The starting design is a 120-residue nanobody that sits against a largely helical face of its target, a RelE/ParE family toxin from a type II toxin-antitoxin system. All structures and binding effects here are computed predictions, not measurements.

Target: MSGTWSLELTPRVFKQLKKLDKPVARRVLDELEKLVDSEYPQSHCKALTGNYSGLWRYRVGSYRVILDIDQGKLVLLALEVGHRSTNHR

Starting binder: QLQLVESGGGLVQPGGSLRLSCAASGFTIEYSAVAWVRQPHGKGLEYIAQINGVLDVIYYSDSVKGRFTISRDNAKNTLYLQMNSLKPEDTAMYYCAKSPFRQPGWIDYKGQGTQVTVSS

A model of the two together, with the target as the first chain:
């Protein structure tokens, strides 16, 4: 394997995942591991702007994960997991 | 700067017990998937146990299920393997590892290992 990415979780994300139903948390982790397996994780994410400039959003069903993607260290750091706001319009 | 340091190996009689320890630094065991793997002399690595800190799920290979127990002390950032009913075929170098959350686990990083020898 040339260039192995690793997934790291912040204490915040750990707590957020622990609050989800187990099947949902498993799906989020499985999708994040698939992202880690890709050669260019950014291509599956949306670059964020404003206060989140330099960070990325990865969507898993009704959830989104905010990521710090460190190309130099090959680390995907999950900073936030949240339910996408639904249907306010 | 990840570091995993295994200890607790040694020579033990068949049927005996040992407890292995793994001190981790540079990452947090509680927020990770961590594993024990072993390598008998001249053979490949065998993935024997994993604890997934997020899902609270534990995996054991058939070769150790019922005899070995993986556990952790999050305050000490330390992983353990309690090995009971040891058999000569358990003789191997034992490594702890940081692994991806998927199963069976691949290895992101492993320590230097601690030798376990089961012999009469």
């Amino acid at each position: 394997m040339s260039g192995t990415w690793s997934l790291e979780l912040t204490p915040r994300v750990f707590k957020q995942l622990k609050k989800l139903d187990k099947p949902v948390a498993r799906r989020v982790l499985d999708e994040l591991e698939k992202l880690v397996d890709s050669e260019y994780p950014q291509s599956h994410c949306k670059a964020l702007t404003g206060n989140y400039s330099g960070l990325w959003r990865y969507r898993v069903g009704s959830y989104r994960v905010i990521l710090d993607i460190d190309q130099g260290k090959l680390v995907l750091l999950a900073l936030e997991v949240g339910h996408r706001s639904t249907n306010h319009r | 700067q990840l570091q995993l340091v295994e200890s607790g190996g040694g020579l033990v009689q068949p049927g005996g017990s040992l407890r292995l320890s793994c001190a981790a630094s540079g990452f947090t065991i509680e927020y990770s998937a961590v594993a024990w793997v072993r390598q008998p002399h001249g053979k490949g690595l065998e993935y024997i146990a994993q604890i997934n800190g997020v899902l609270d799920v534990i995996y054991y290979s058939d070769s150790v299920k019922g005899r070995f127990t993986i556990s952790r002390d999050n305050a000490k950032n330390t992983l353990y393997l309690q090995m009971n009913s040891l058999k000569p075929e358990d003789t191997a170098m034992y490594y702890c590892a940081k692994s991806p959350f998927r199963q069976p686990g691949w290895i992101d990083y492993k320590g230097q290992g601690t030798q376990v020898t089961v012999s009469s």

Numbering runs sequentially along each chain, without an antibody scheme. Binder Glu30, Tyr31 and Val54 gather around target Phe14, while binder Leu55 and Phe101 share target Leu29. Salt bridges join binder Asp56 to target Lys18 and Lys22, and binder Arg102 to target Asp37. Each candidate changes the template, meaning the best binder so far, and is compared with it.

## Candidate 1

Problem: Tell me what E30D + V54L does to affinity.

Solution: It lowers predicted affinity sharply, so the template stays. In the template, both positions touch target Phe14, and Val54 also meets target Leu17 and Leu29. Leucine may crowd that patch, or the shorter aspartate may lose reach, but the candidate has no reliable placement to tell us.

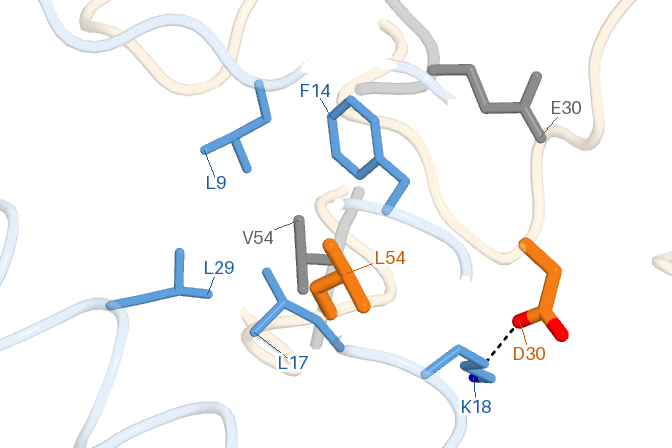
V54L + E30D near target Phe14, Leu17 and Leu29, with old side chains gray, new ones orange and target residues blue. Only one of the repeated predictions is pictured each time, with dashes for its possible hydrogen bonds; only those that persist from model to model count as bonds in the text.

## Candidate 2

Problem: If Y31I + F101L goes into the binder, is the complex more or less stable?

Solution: Far less stable, by prediction, and we keep the template. Its Tyr31 covers target Pro11 and Phe14, and its Phe101 lies against target Leu7, Leu9, Leu29 and Glu33. Both rings go at once and the resulting pose is uncertain, so neither change takes the blame alone.

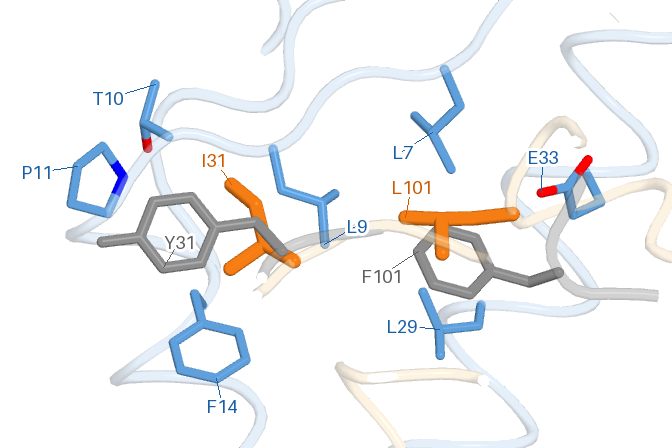
Y31I + F101L overlaid on the template's pose, near target Leu9, Phe14 and Leu29.

## Candidate 3

Problem: Does R102N + D108V weaken or strengthen binding?

Solution: Neither; predicted binding is about steady, and the template stands. Arg102's salt bridge to target Asp37 gives way to Asn102 hydrogen bonds with target Arg26, Asp30 and Glu33. Position 108 loses a glancing contact, while binder Lys98 gains a hydrogen bond to target Ser6. These trades may cancel.

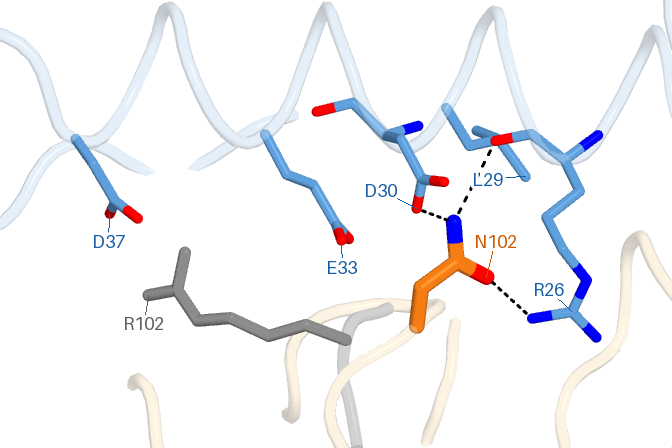
R102N near target Arg26, Asp30, Glu33 and Asp37.

## Candidate 4

Problem: How does R102K + W106V alter recognition of the target?

Solution: Modelled recognition is essentially unchanged, and neither change is kept. Lys102 only grazes target Asp30, giving up arginine's bridge to target Asp37, which suggests that bridge is dispensable. Position 106 makes no lasting contact either way.

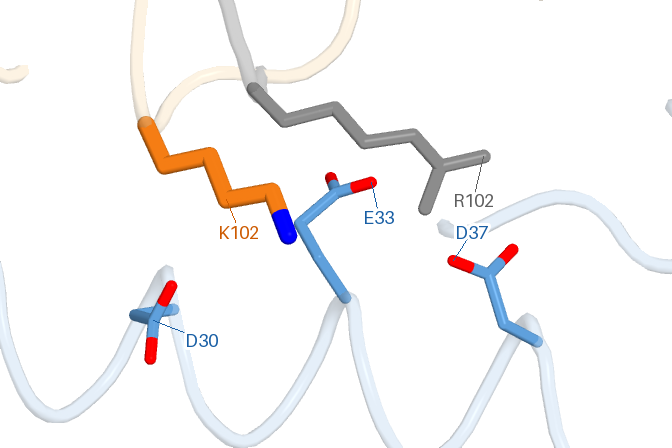
R102K beside target Asp30, Glu33 and Asp37.

## Candidate 5

Problem: Is V57E + W106K a gain-of-affinity pair?

Solution: Yes, predicted affinity improves, and this becomes the template. Where Val57 merely brushes target Arg26, Glu57 forms a salt bridge. That charge pairing is a plausible cause, though not isolated from Lys106, which has no steady contact here. Elsewhere, binder Arg102 gains a backbone hydrogen bond to target Glu33, and binder Asp56 loses its bridge to target Lys22.

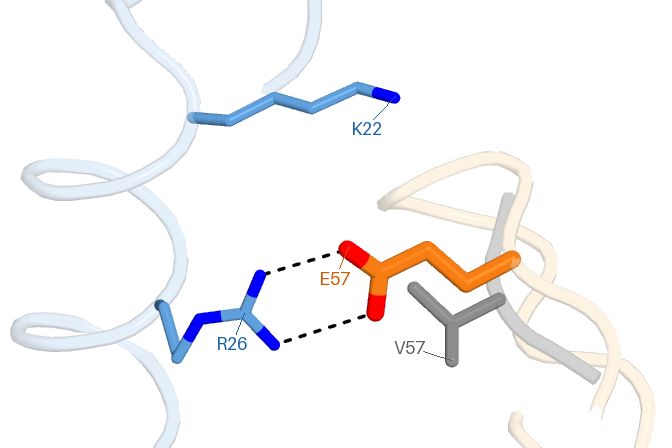
V57E beside target Lys22 and Arg26.

## Candidate 6

Problem: Is binding lost with L55N + D56G?

Solution: Yes, predicted binding declines steeply, and the template holds. Its Leu55 rests on target Ala25, Arg26 and Leu29, with a backbone hydrogen bond to target Lys22, while its Asp56 pairs with target Lys18. No dependable pose emerges, but the changes probably cost both hydrophobic packing and a salt bridge.

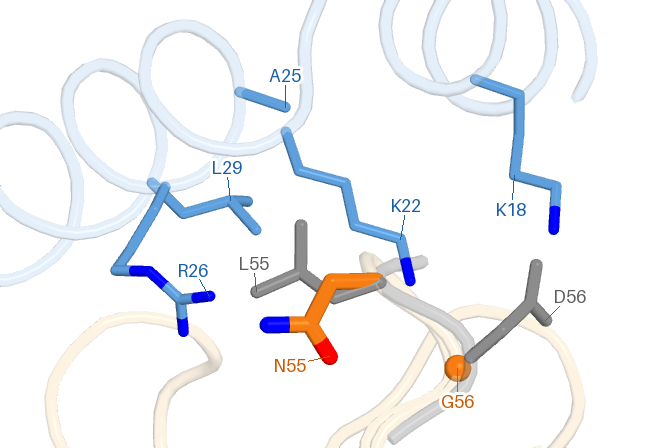
L55N + D56G overlaid on the template's pose, near target Lys18, Lys22 and Ala25.

## Candidate 7

Problem: Tell me what Y31W + R102Y does to affinity.

Solution: It lowers computed affinity, so both changes are dropped. Trp31 keeps tyrosine's contacts with target Pro11 and Phe14. Tyr102 lies against target Asp30 and Glu33 but lacks arginine's backbone hydrogen bond to the latter. Removing a positive charge beside these acids could matter, although neutral Asn102 is tolerated in candidate 3, so the cause remains open.

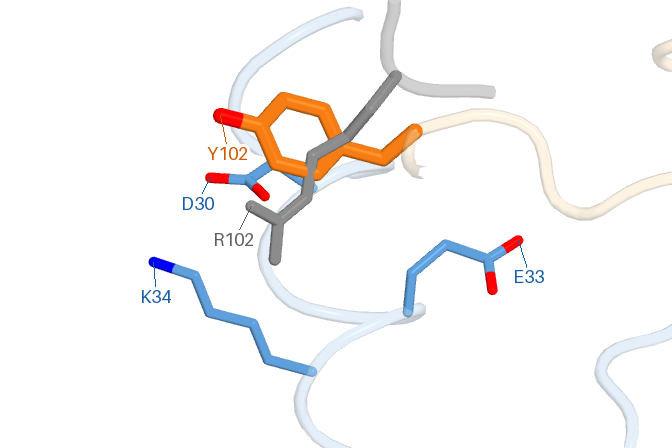
R102Y beside target Asp30, Glu33 and Lys34.

## Candidate 8

Problem: With L55Q + D56S, would the complex be more or less stable?

Solution: Much less stable in the prediction, leaving the template in place. The candidate cannot be placed confidently. Polar glutamine presumably suits target Ala25 and Leu29 less well than leucine does, and serine cannot replace aspartate's charge opposite target Lys18.

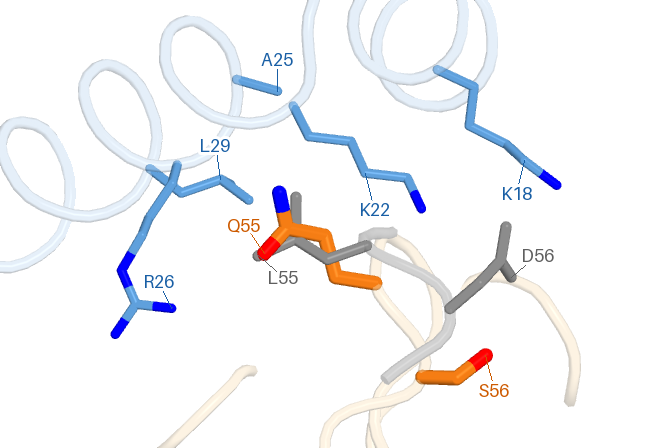
L55Q + D56S near target Lys18, Ala25 and Leu29.

## Candidate 9

Problem: Does Y31P + F101L weaken or strengthen binding?

Solution: Neither; expected binding is roughly level, so the template stays. Pro31 keeps target Phe14 but loses Pro11. Leu101 loses target Leu7, yet retains Leu9, Leu29 and the backbone hydrogen bond to Glu33. Binder Arg102 gives up its own bond there and settles against target Leu29 and the like-charged Arg26. Compare candidate 2: leucine at 101 can be tolerated, depending on its company.

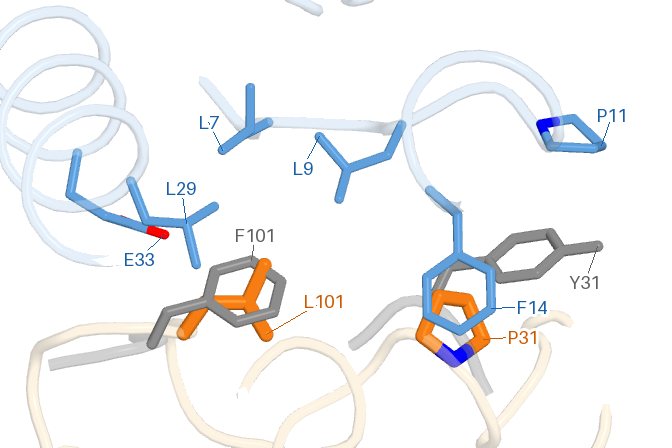
Y31P + F101L near target Leu9, Phe14, Leu29 and Glu33.

## Candidate 10

Problem: How does E30M + L55Y alter recognition?

Solution: Predicted recognition worsens greatly, and we keep neither change. Tyrosine may be too bulky for leucine's seat against target Ala25, Arg26 and Leu29. However, methionine also replaces Glu30 beside target Phe14, and without a trustworthy pose the cause is unclear.

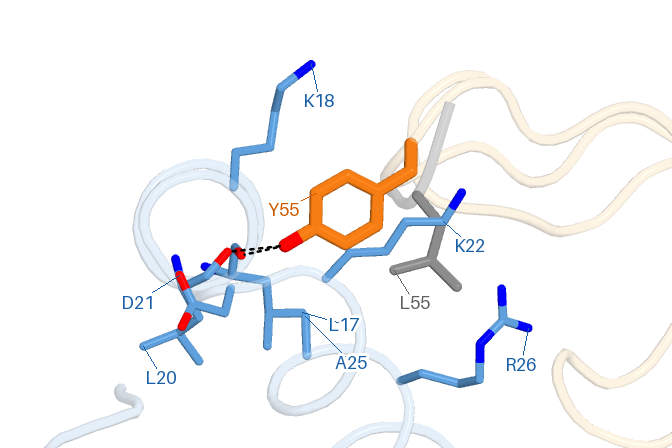
L55Y near target Lys22, Ala25 and Arg26.

## Candidate 11

Problem: Does F101M + R102K bring a gain in affinity?

Solution: No, it reduces predicted affinity, and the template stands. Met101 keeps the backbone hydrogen bond to target Glu33 but loses phenylalanine's packing against target Leu7, Leu9 and Leu29. Lys102 touches target Asp30 and Glu33 without arginine's backbone bond. Since candidate 4 tolerates lysine, the lost hydrophobic packing seems the likelier cause.

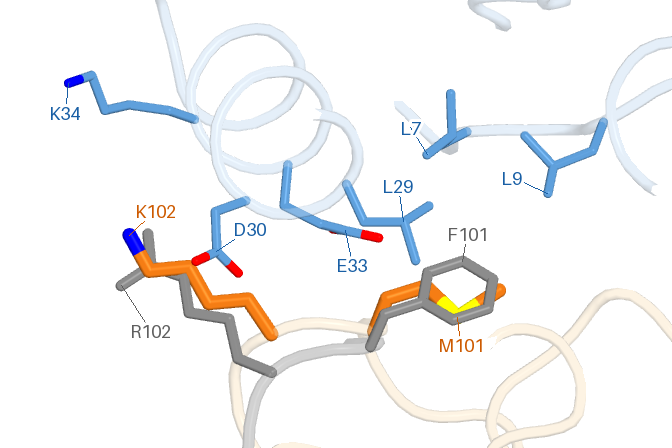
F101M + R102K near target Leu7, Leu9, Leu29 and Glu33.

## Candidate 12

Problem: Is binding lost with L55Q + E57Q?

Solution: Yes, computed binding falls a long way, so the template remains. The pose is unresolved, but Gln55 would bring an amide to leucine's nonpolar contacts with target Ala25 and Leu29, while Gln57 lacks the charge that pairs with target Arg26.

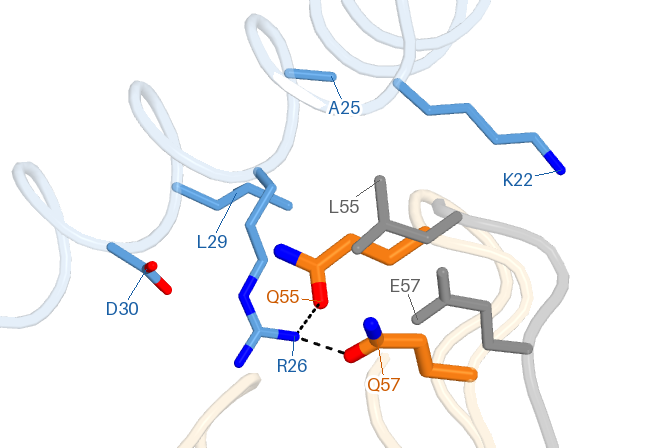
L55Q + E57Q near target Ala25, Arg26 and Leu29.

## Candidate 13

Problem: Tell me what L55E + P100H does to affinity.

Solution: It lowers predicted affinity severely, and the pair is discarded. Pro100 only skims target Glu33, whereas Leu55 nestles against target Ala25 and Leu29, where burying a carboxylate would probably be costly. With no convincing pose, an effect of histidine on the loop also remains possible.

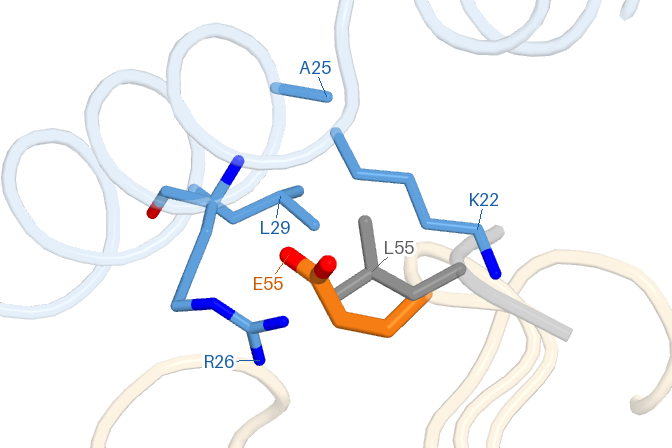
L55E overlaid on the template's pose, near target Ala25, Arg26 and Leu29.

## Candidate 14

Problem: If Y31M + R102K goes in, is the complex more or less stable?

Solution: More stable, as modelled, and both changes enter the template. Flexible, nonpolar Met31 preserves tyrosine's contacts with target Pro11 and Phe14. Lys102 keeps the backbone hydrogen bond to target Glu33 and adds a salt bridge to target Asp37, while binder Val54 gains a backbone hydrogen bond to target Lys18. R102K also appears in level and worse candidates, so we cannot credit it alone.

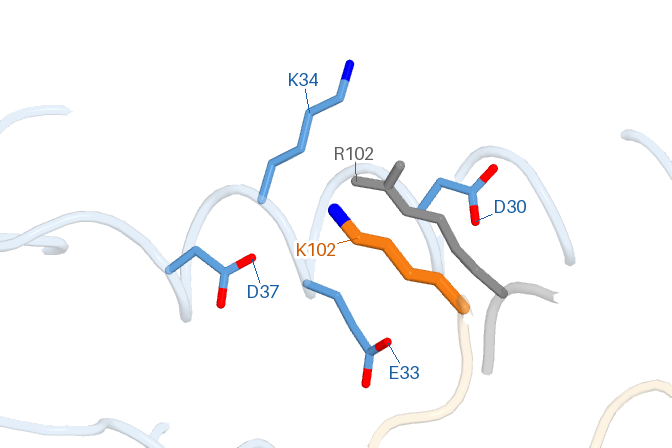
R102K among target Asp30, Glu33, Lys34 and Asp37.

## Candidate 15

Problem: Does L55R + F101N weaken or strengthen binding?

Solution: It weakens predicted binding drastically, and the template is unchanged. Leu55 and Phe101 both cover target Leu29, so charged and polar replacements probably strip away central packing. Arginine might also repel target Lys22 and Arg26, though the placement is too uncertain to say.

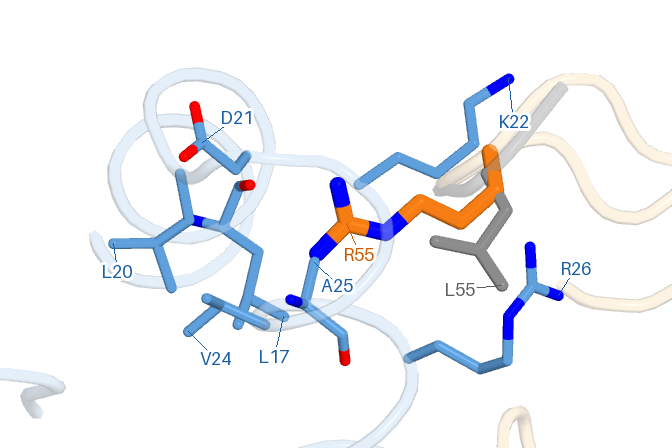
L55R overlaid on the template's pose, near target Lys22, Ala25 and Arg26.

## Candidate 16

Problem: How does D56E + P100R alter recognition?

Solution: Predicted recognition improves, giving a new template. Glu56 preserves aspartate's salt bridge to target Lys18. Where proline hardly reaches target Glu33, Arg100 lies along it and bridges to target Asp37, apparently suiting this acidic patch. Binder Lys102 loses its own bridge there, and binder Val54 its backbone bond to target Lys18, so the contacts only partly explain the gain.

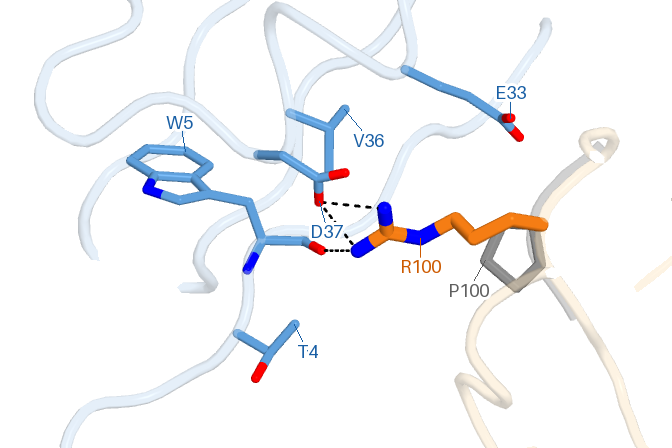
P100R near target Glu33, Val36 and Asp37.

## Candidate 17

Problem: Is T28I + R100S a gain-of-affinity pair?

Solution: No, predicted affinity is about unchanged, and the template stays. Position 28 has no persistent target contact before or after. Ser100 gives up the bridge to target Asp37, but binder Lys102 takes it over, losing its backbone bond to target Glu33, and binder Phe101 regains target Leu7. These shifts may compensate.

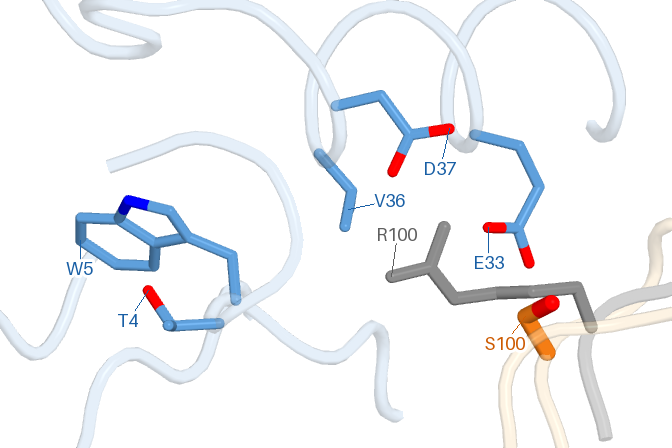
R100S near target Glu33, Val36 and Asp37.

## What the target wants

Candidate 16 is the best overall, with predicted binding far better than the start and a confidently modelled interface. It carries Y31M + D56E + V57E + P100R + R102K + W106K.

Final binder: QLQLVESGGGLVQPGGSLRLSCAASGFTIEMSAVAWVRQPHGKGLEYIAQINGVLEEIYYSDSVKGRFTISRDNAKNTLYLQMNSLKPEDTAMYYCAKSRFKQPGKIDYKGQGTQVTVSS

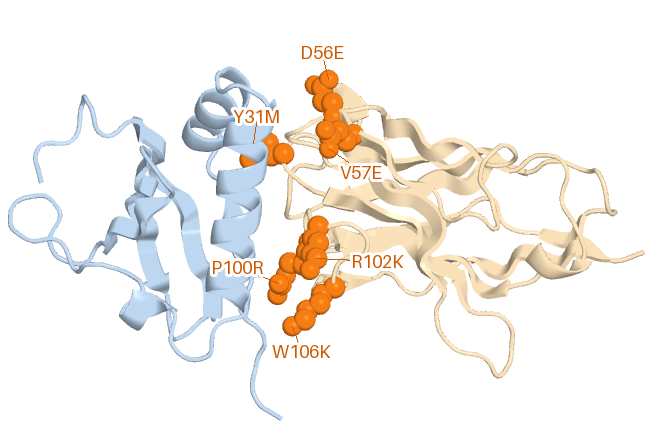
The final complex, with the target pale blue, the binder pale orange and side chains that differ from the start as orange spheres.

The predictions favor a hydrophobic centre: binder Val54 against target Phe14, Leu17 and Leu29, binder Leu55 against target Ala25 and Arg26, and binder Phe101 against target Leu9 and Leu29. Binder position 31 offers nonpolar surface to target Pro11 and Phe14, and need not be aromatic.

Around that centre, they favor complementary charges. Acids at binder positions 56 and 57 face target Lys18 and Arg26. Basic side chains face target Asp37, which pairs with binder Arg100 and Lys106 in the final model, although its partner can vary. Backbone hydrogen bonds link binder positions 101 and 102 to target Glu33.

Because changes come in pairs, each single-position lesson is an inference. Still, the predictions argue against pulling position 101 off the target's leucines and, above all, against replacing Leu55: every candidate with a polar, charged or aromatic residue there fares far worse.